Scientist: The target is a YajG family lipoprotein from an unclassified Marinomonas, possibly just one domain of it.

Its sequence is: MYANNDVAASVKESVLKGLRDLGFTPDQGVMPAADLQIEITKMSYTTKVEALKTIATLDFELKTTLAAKGQTYKANYGSQKVREYGTMPYQQAIEDDMNDLASQTVNRLLSDPNIITLLK

The starting 74-residue minibinder is: MKKSDKKEIIIMFAASAIAVILREIAKFLKRLAKKERKRNRNRGKMRKRLRITIIYKGPGIEFTAVLDIEAEAD

Backbone model:
Amino acid sequence: MYANNDVAASVKESVLKGLRDLGFTPDQGVMPAADLQIEITKMSYTTKVEALKTIATLDFELKTTLAAKGQTYKANYGSQKVREYGTMPYQQAIEDDMNDLASQTVNRLLSDPNIITLLK
Amino acid sequence: MKKSDKKEIIIMFAASAIAVILREIAKFLKRLAKKERKRNRNRGKMRKRLRITIIYKGPGIEFTAVLDIEAEAD
């Protein structure tokens, strides 16, 4: 992984691939039924190295605005995970934990009765 | 691990997390479309459309992506 890669292009490619794998056709919509804005307001990975272990704290937060059916609803969702590793964790293990936390957080959003009602 | 490497790792996490978020939302929309199809008893396809705007403002990194998603149950 290069430190100076074009991040914007990499993010766009990952998003398009994810949508295509799920069978969606991104962009070119005419008139959406709803408008969901999601801001990632916290995504952190911090570590504390001790003699025999590394303690990691992962945080993930979303700020959400949903406009649908003539209404606007705002809410925040967050999750935290604390992990202990016996050795230095590899990047893939950290990424898997963060992806799990992101999934957990968005599923809290999708379980909100107000979100469900507006998206029905 | 250097400080510049930390920024690149955070950027990769953002890309991966956005893909996960979009995947979960798309699956949810498809479930909603399936429920509407069963309730309607029509043989036609049920479609749910959603515009998603994802914003990330991290240290030294800002981006905004706008995507239109259509979920279809058949």

Where does it sit?

Colleague: Its helix lies against target helices, and its first strand pairs with the target strand from Ala34 to Ile40. All structures and binding effects here come from computation, with nothing measured in a laboratory.

Scientist: The first trial is I18D/F28Y/Y56E. Binder Ile18 grazes target Val11, Val15 and Ile40; Phe28 rests on target Leu110, Ile116 and Leu119; Tyr56 meets target Ile40 and Met43. Do these swaps improve binding, or are they a liability?

Colleague: They're a large predicted liability, and no reliable bound arrangement emerges. Putting charges against greasy surfaces is a plausible cause. The start remains the template, our best design so far.

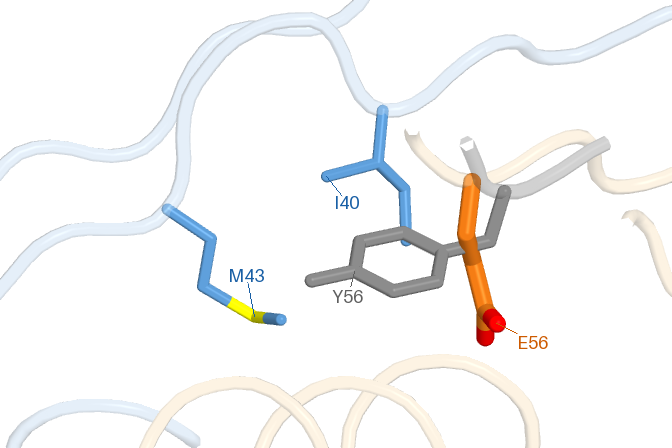
Y56E is shown with the old side chain gray, the new one orange, and target Ile40 and Met43 blue. Only one of the repeated predictions is pictured each time, with dashes for its possible hydrogen bonds; some don't hold up in repeat predictions, and the text doesn't count them.

Scientist: In the binder helix, Asp5 has no steady partner, while Ile25 touches target Val106 and Leu110. Would you expect D5A/I25W to destabilise the complex?

Colleague: Yes, likely by a lot. Ala5 stays free, while Trp25 reaches target Leu36, Ile38, Leu109, Leu110 and Leu119. Its bulky ring may crowd the interface despite the added contacts.

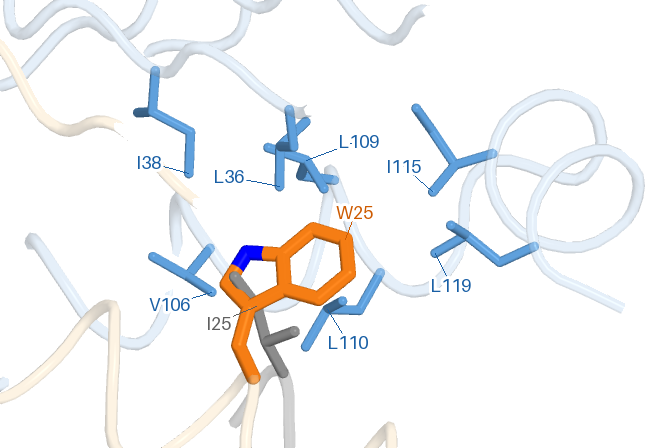
I25W is shown among target Leu36, Ile38, Val106, Leu109, Leu110 and Leu119.

Scientist: Binder Glu8 lacks steady contacts, Val20 sits against target Asn99, Ala102 and Ser103, and Glu70 brushes target Phe24. What's the binding outcome of E8R/V20I/E70W?

Colleague: No meaningful shift is predicted, so the template stays. Arg8 is free, Ile20 keeps the same partners, and Trp70 hydrogen-bonds to target Asp27. Binder Ser16 loses its hydrogen bond to target Glu95, so gains and losses may cancel.

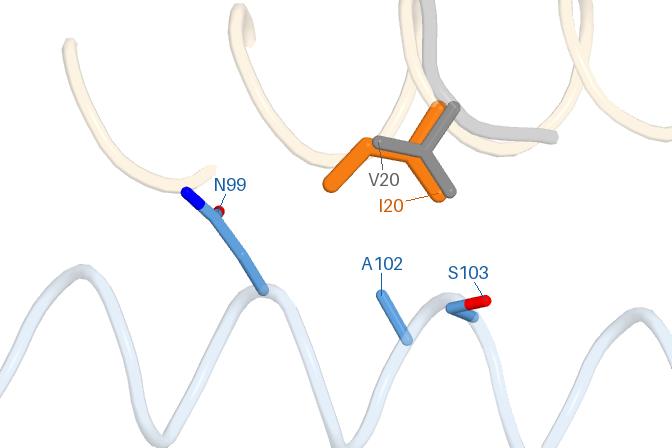
V20I is shown beside target Asn99, Ala102 and Ser103.

Scientist: On the binder's second strand, Asp68 hydrogen-bonds to the backbone of target Asp27 and Gly29, near the lightly engaged Glu70. Does D68L/E70D strengthen binding?

Colleague: No, predicted binding stays about the same, and neither swap is kept. Leu68 loses those bonds but still touches Asp27, while Asp70 only skims the target. A new salt bridge from binder Arg51 to target Asp35 may compensate.

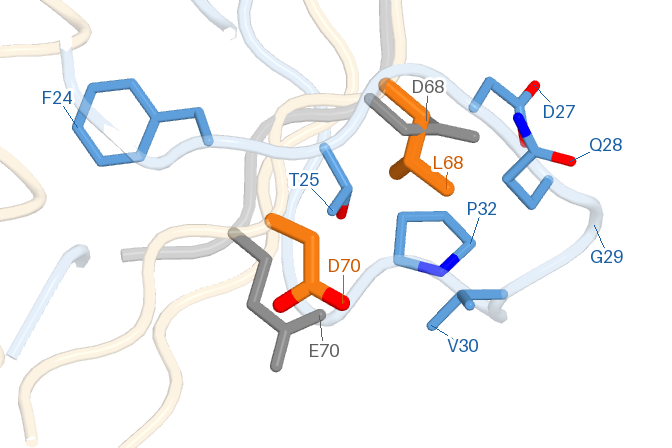
D68L/E70D is shown near target Phe24, Thr25, Asp27 and Gly29.

Scientist: I25T/D68L repeats that leucine and replaces the isoleucine against target Val106 and Leu110. How should it rank against the template?

Colleague: Above it in predicted binding, so it becomes the template. Thr25 only grazes those residues, Leu68 meets target Asp27 and Pro32, and binder Ile21 gains target Ile38. A smaller residue at 25 may let the helix settle, though that swap is never tested alone.

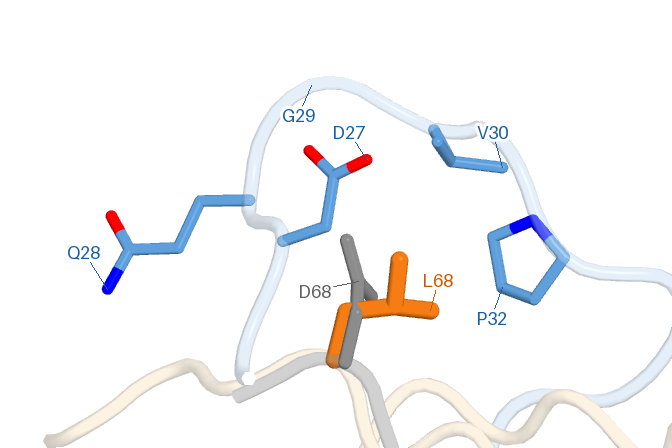
D68L is shown beside target Asp27, Gly29 and Pro32.

Scientist: In the helix, Ser16 hydrogen-bonds to target Glu95, and Ile21 contacts target Ile38, Ile40 and Val106. Is S16L/I21T an improvement or a liability?

Colleague: A predicted liability. Leu16 lies against target Glu95 and Met98 without the hydrogen bond, and Thr21 retains only Val106. A small polar side chain probably suits that hydrophobic patch poorly.

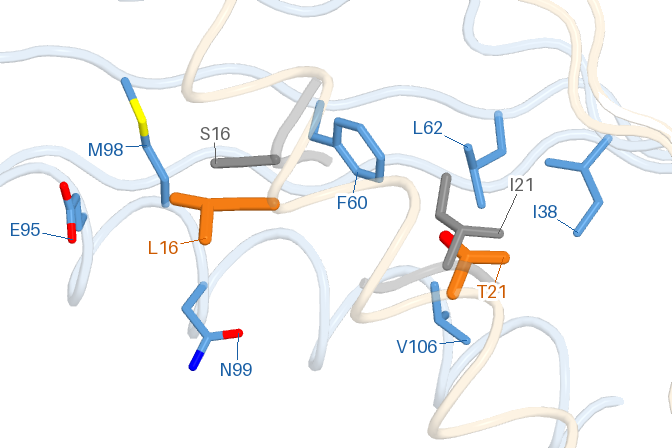
S16L/I21T is shown with target Ile38, Glu95, Met98 and Val106.

Scientist: Binder Ala15 grazes target Val11, Ile54 grazes target Ile38 and Ile40, and Val20 still meets target Asn99, Ala102 and Ser103. Would you expect A15L/V20I/I54V to destabilise the complex?

Colleague: No, it's likely stabilised, and all three swaps join the template. Leu15 has no steady partner, Ile20 keeps valine's neighbours, and Val54 brushes Ile38. These contacts don't explain the gain.

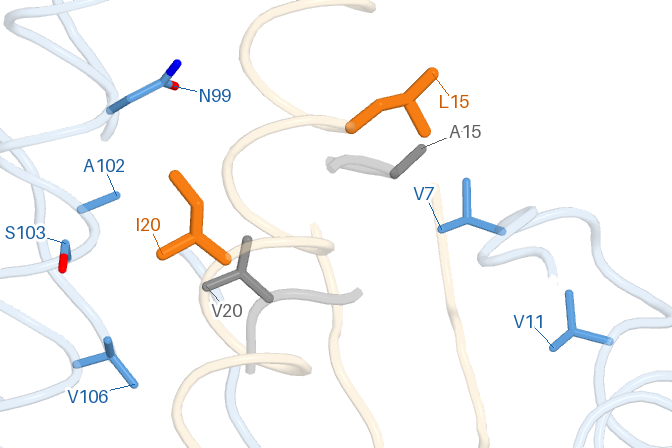
A15L/V20I is shown with target Val11, Asn99, Ala102 and Ser103.

Scientist: In this template's helix, Ile9 just reaches target Gln91, and Ser16 just reaches target Asn99. What's the outcome of I9F/S16N?

Colleague: No meaningful shift in modelled binding, so the template stands. Phe9 rests on target Gln91 and Ile94, and Asn16 touches Asn99 and hydrogen-bonds to target Glu95. That bond may merely replace one to water.

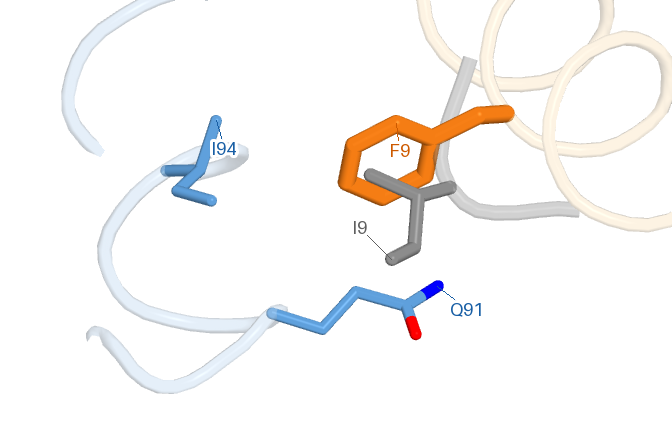
I9F is shown beside target Gln91 and Ile94.

Scientist: Lys48, on the binder's first strand, hydrogen-bonds to the backbone of target Lys120, while Glu70 brushes target Phe24. Does K48R/E70Q strengthen binding?

Colleague: No, predicted binding gets weaker. Arg48 still touches Lys120 but bonds to the backbone of target Leu119, and Gln70 skims target Thr25 and Asp27. The relocated bond may fit less well.

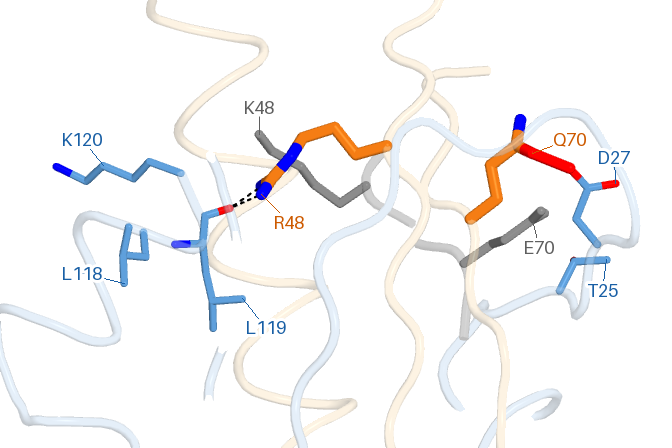
K48R/E70Q is shown near target Thr25, Asp27, Leu119 and Lys120, with the old binder overlaid on the new pose.

Scientist: Binder Leu32 touches target Leu119 and Lys120, Arg51 pairs backbones with target Ala34 and Leu36, and Thr64 has no steady contact. How should L32F/R51W/T64L rank?

Colleague: Far below the template in predicted binding, with no dependable placement on the target. The new rings may obstruct helix packing or strand pairing, but their effects can't be separated.

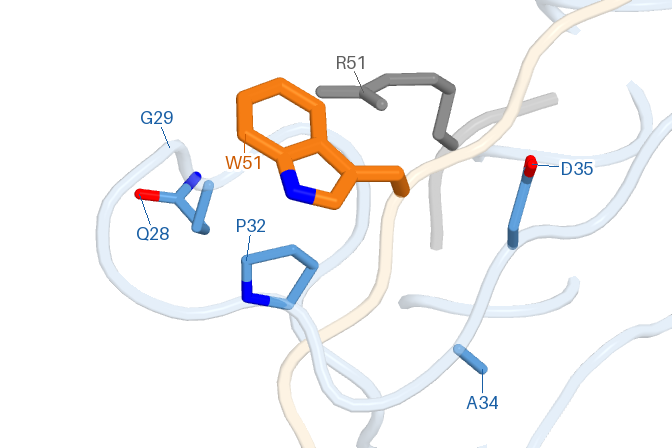
R51W is shown with target Pro32, Ala34 and Asp35.

Scientist: A14M/L22K/L32Y changes that same Leu32, along with helix residues Ala14, which grazes target Met43, and Leu22, which lacks a steady partner. Does it help binding or hurt it?

Colleague: It's predicted to hurt. Met14 meets target Val15 and Met43, Lys22 bonds to the backbone of the target's own Leu22, and Tyr32 trades target Leu119 for Ile116. The binder shifts and its Ile21 loses target Ile40 and Val106, perhaps because of the added bulk.

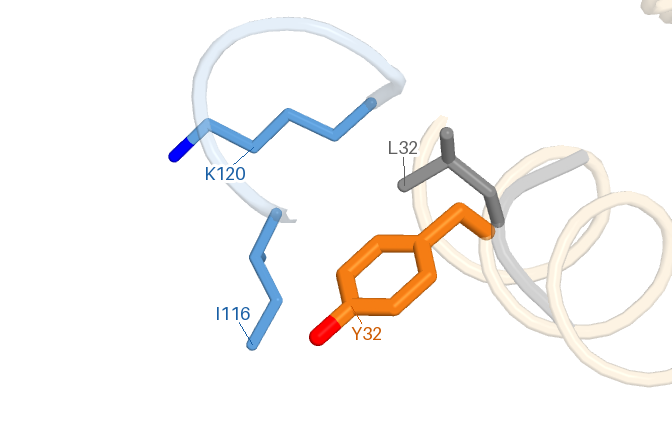
L32Y is shown beside target Ile116 and Lys120, with the old binder overlaid on the new pose.

Scientist: Binder Phe28 sits on target Leu110, Ile116 and Leu119, Glu36 touches target Lys120, and Thr53 pairs with target Leu36 and Ile38. Would F28W/E36Y/T53I destabilise the complex?

Colleague: Yes, it likely would. Tyr36 and Ile53 preserve the old contacts, while Trp28 adds target Ile115 and a hydrogen bond to Leu110's backbone. The contacts offer no clear explanation.

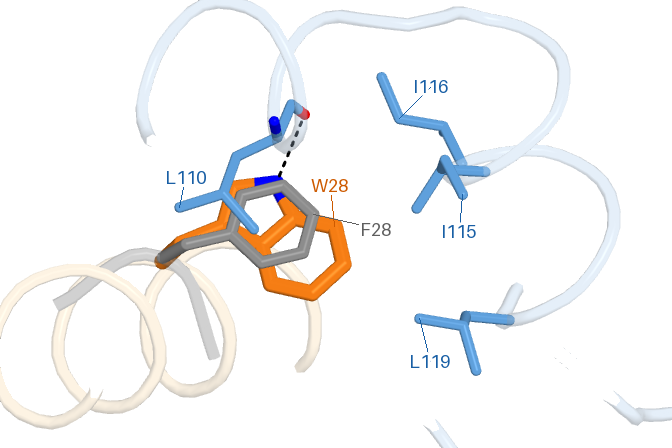
F28W is shown among target Leu110, Ile115, Ile116 and Leu119.

Scientist: On the first strand, Leu50 lies against target Ala34 and Leu36, and Val54 brushes target Ile38. What's the outcome of L50P/V54A?

Colleague: A large reduction in expected binding, and no trustworthy docked structure. Proline lacks a backbone NH and restricts the chain, so it may distort the pairing strand.

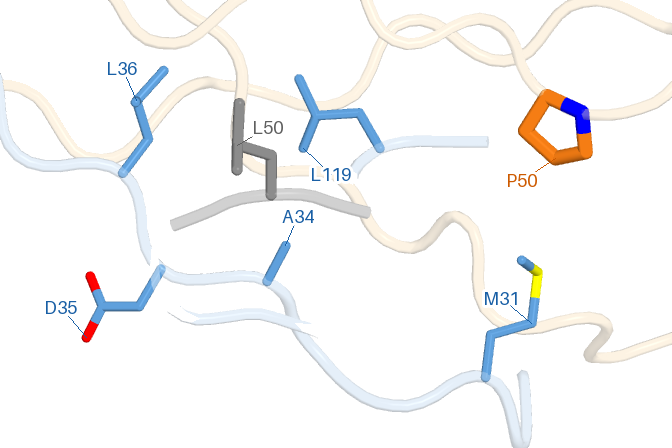
L50P is shown near target Ala34, Asp35 and Leu36, with the variant overlaid on the earlier pose.

Scientist: Further along, Ile55 touches target Gln37 and Glu39 and pairs with target Ile38 and Ile40, while Lys57 skims Glu39 and Ile40. Does I55L/K57Y strengthen binding?

Colleague: No, predicted binding gets much weaker, and the binder's position becomes uncertain. Leucine favours strands less than beta-branched isoleucine does, though the tyrosine could also be responsible.

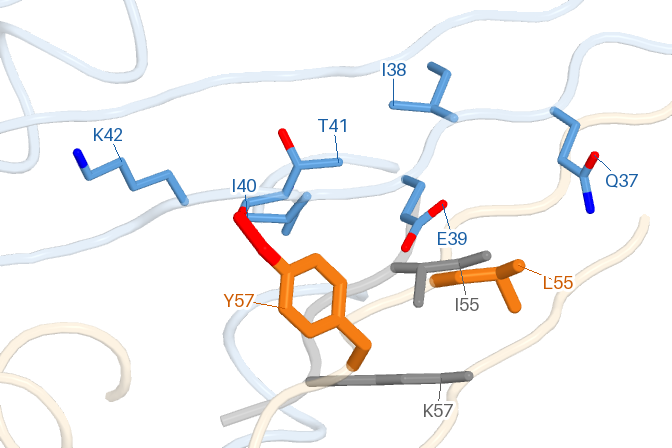
I55L/K57Y is shown along target Gln37 through Lys42.

Scientist: In the helix, Ala19 has no steady partner, while Ile21 contacts target Ile38, Ile40 and Val106. Where does A19P/I21V rank?

Colleague: Below the template in predicted binding. Pro19 touches target Val15, and Val21 loses Ile40. Proline may strain the helix, and valine may be too short to fill the patch.

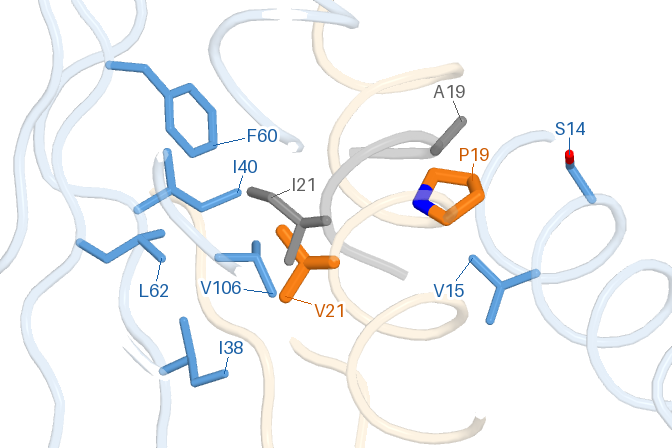
A19P/I21V is shown with target Val15, Ile38, Ile40 and Val106.

Scientist: Binder Glu36 touches target Lys120, and Ile52 rests on target Leu36. Does E36R/I52E improve binding, or is it a liability?

Colleague: It's a predicted liability. Arg36 loses its contact, possibly repelled by the lysine, while Glu52 stays against Leu36, where a charge is probably costly.

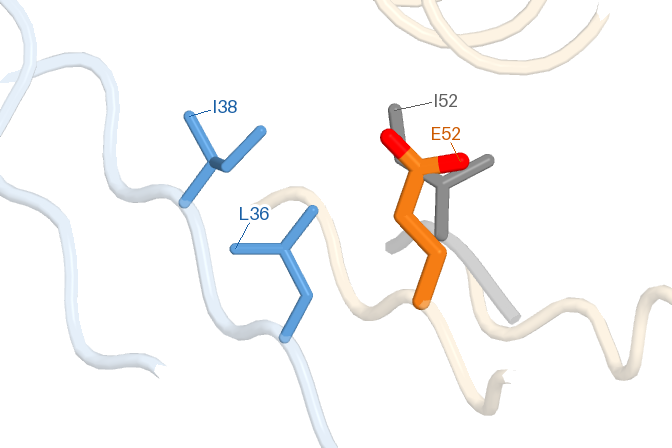
I52E is shown beside target Leu36 and Ile38.

Scientist: Which design comes out best?

Colleague: The one carrying A15L/V20I/I25T/I54V/D68L, which has a confidently modelled interface and is predicted to bind far better than the start.

Its sequence is: MKKSDKKEIIIMFALSAIAIILRETAKFLKRLAKKERKRNRNRGKMRKRLRITVIYKGPGIEFTAVLLIEAEAD

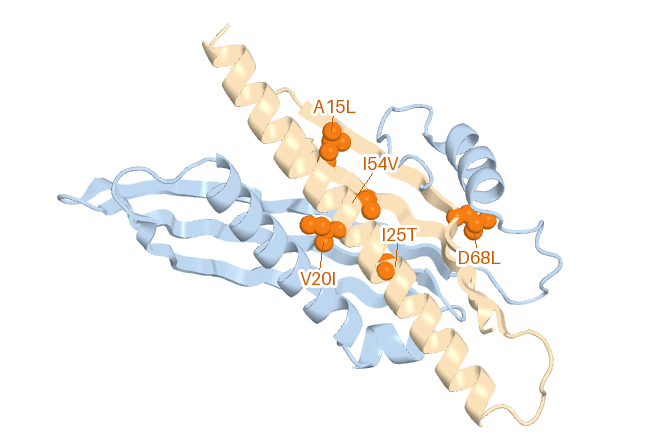
The final complex is shown with the target pale blue, the binder pale orange, and side chains changed from the start as orange spheres.

Scientist: So what does this target want from a binder?

Colleague: The predictions favour an intact strand, with binder Arg51, Thr53 and Ile55 pairing backbones with target Ala34, Leu36, Ile38 and Ile40. Binder Leu50, Ile52 and Tyr56 add hydrophobic packing alongside.

On the binder helix, they favour Phe13 against target Met43, a branched hydrophobic residue at 20, isoleucine at 21 spanning target Ile38, Ile40 and Val106, and a small residue at 25. Binder Phe28 and Leu32 cover the patch around target Leu119, while Glu36 and Lys48 meet target Lys120.

Because the swaps come in groups, lessons about single positions are inferences. Still, the predictions argue against charges on hydrophobic patches, prolines in the helix or pairing strand, smaller residues at 21, and bulkier aromatics at 25, 28 or 32, even when they add contacts.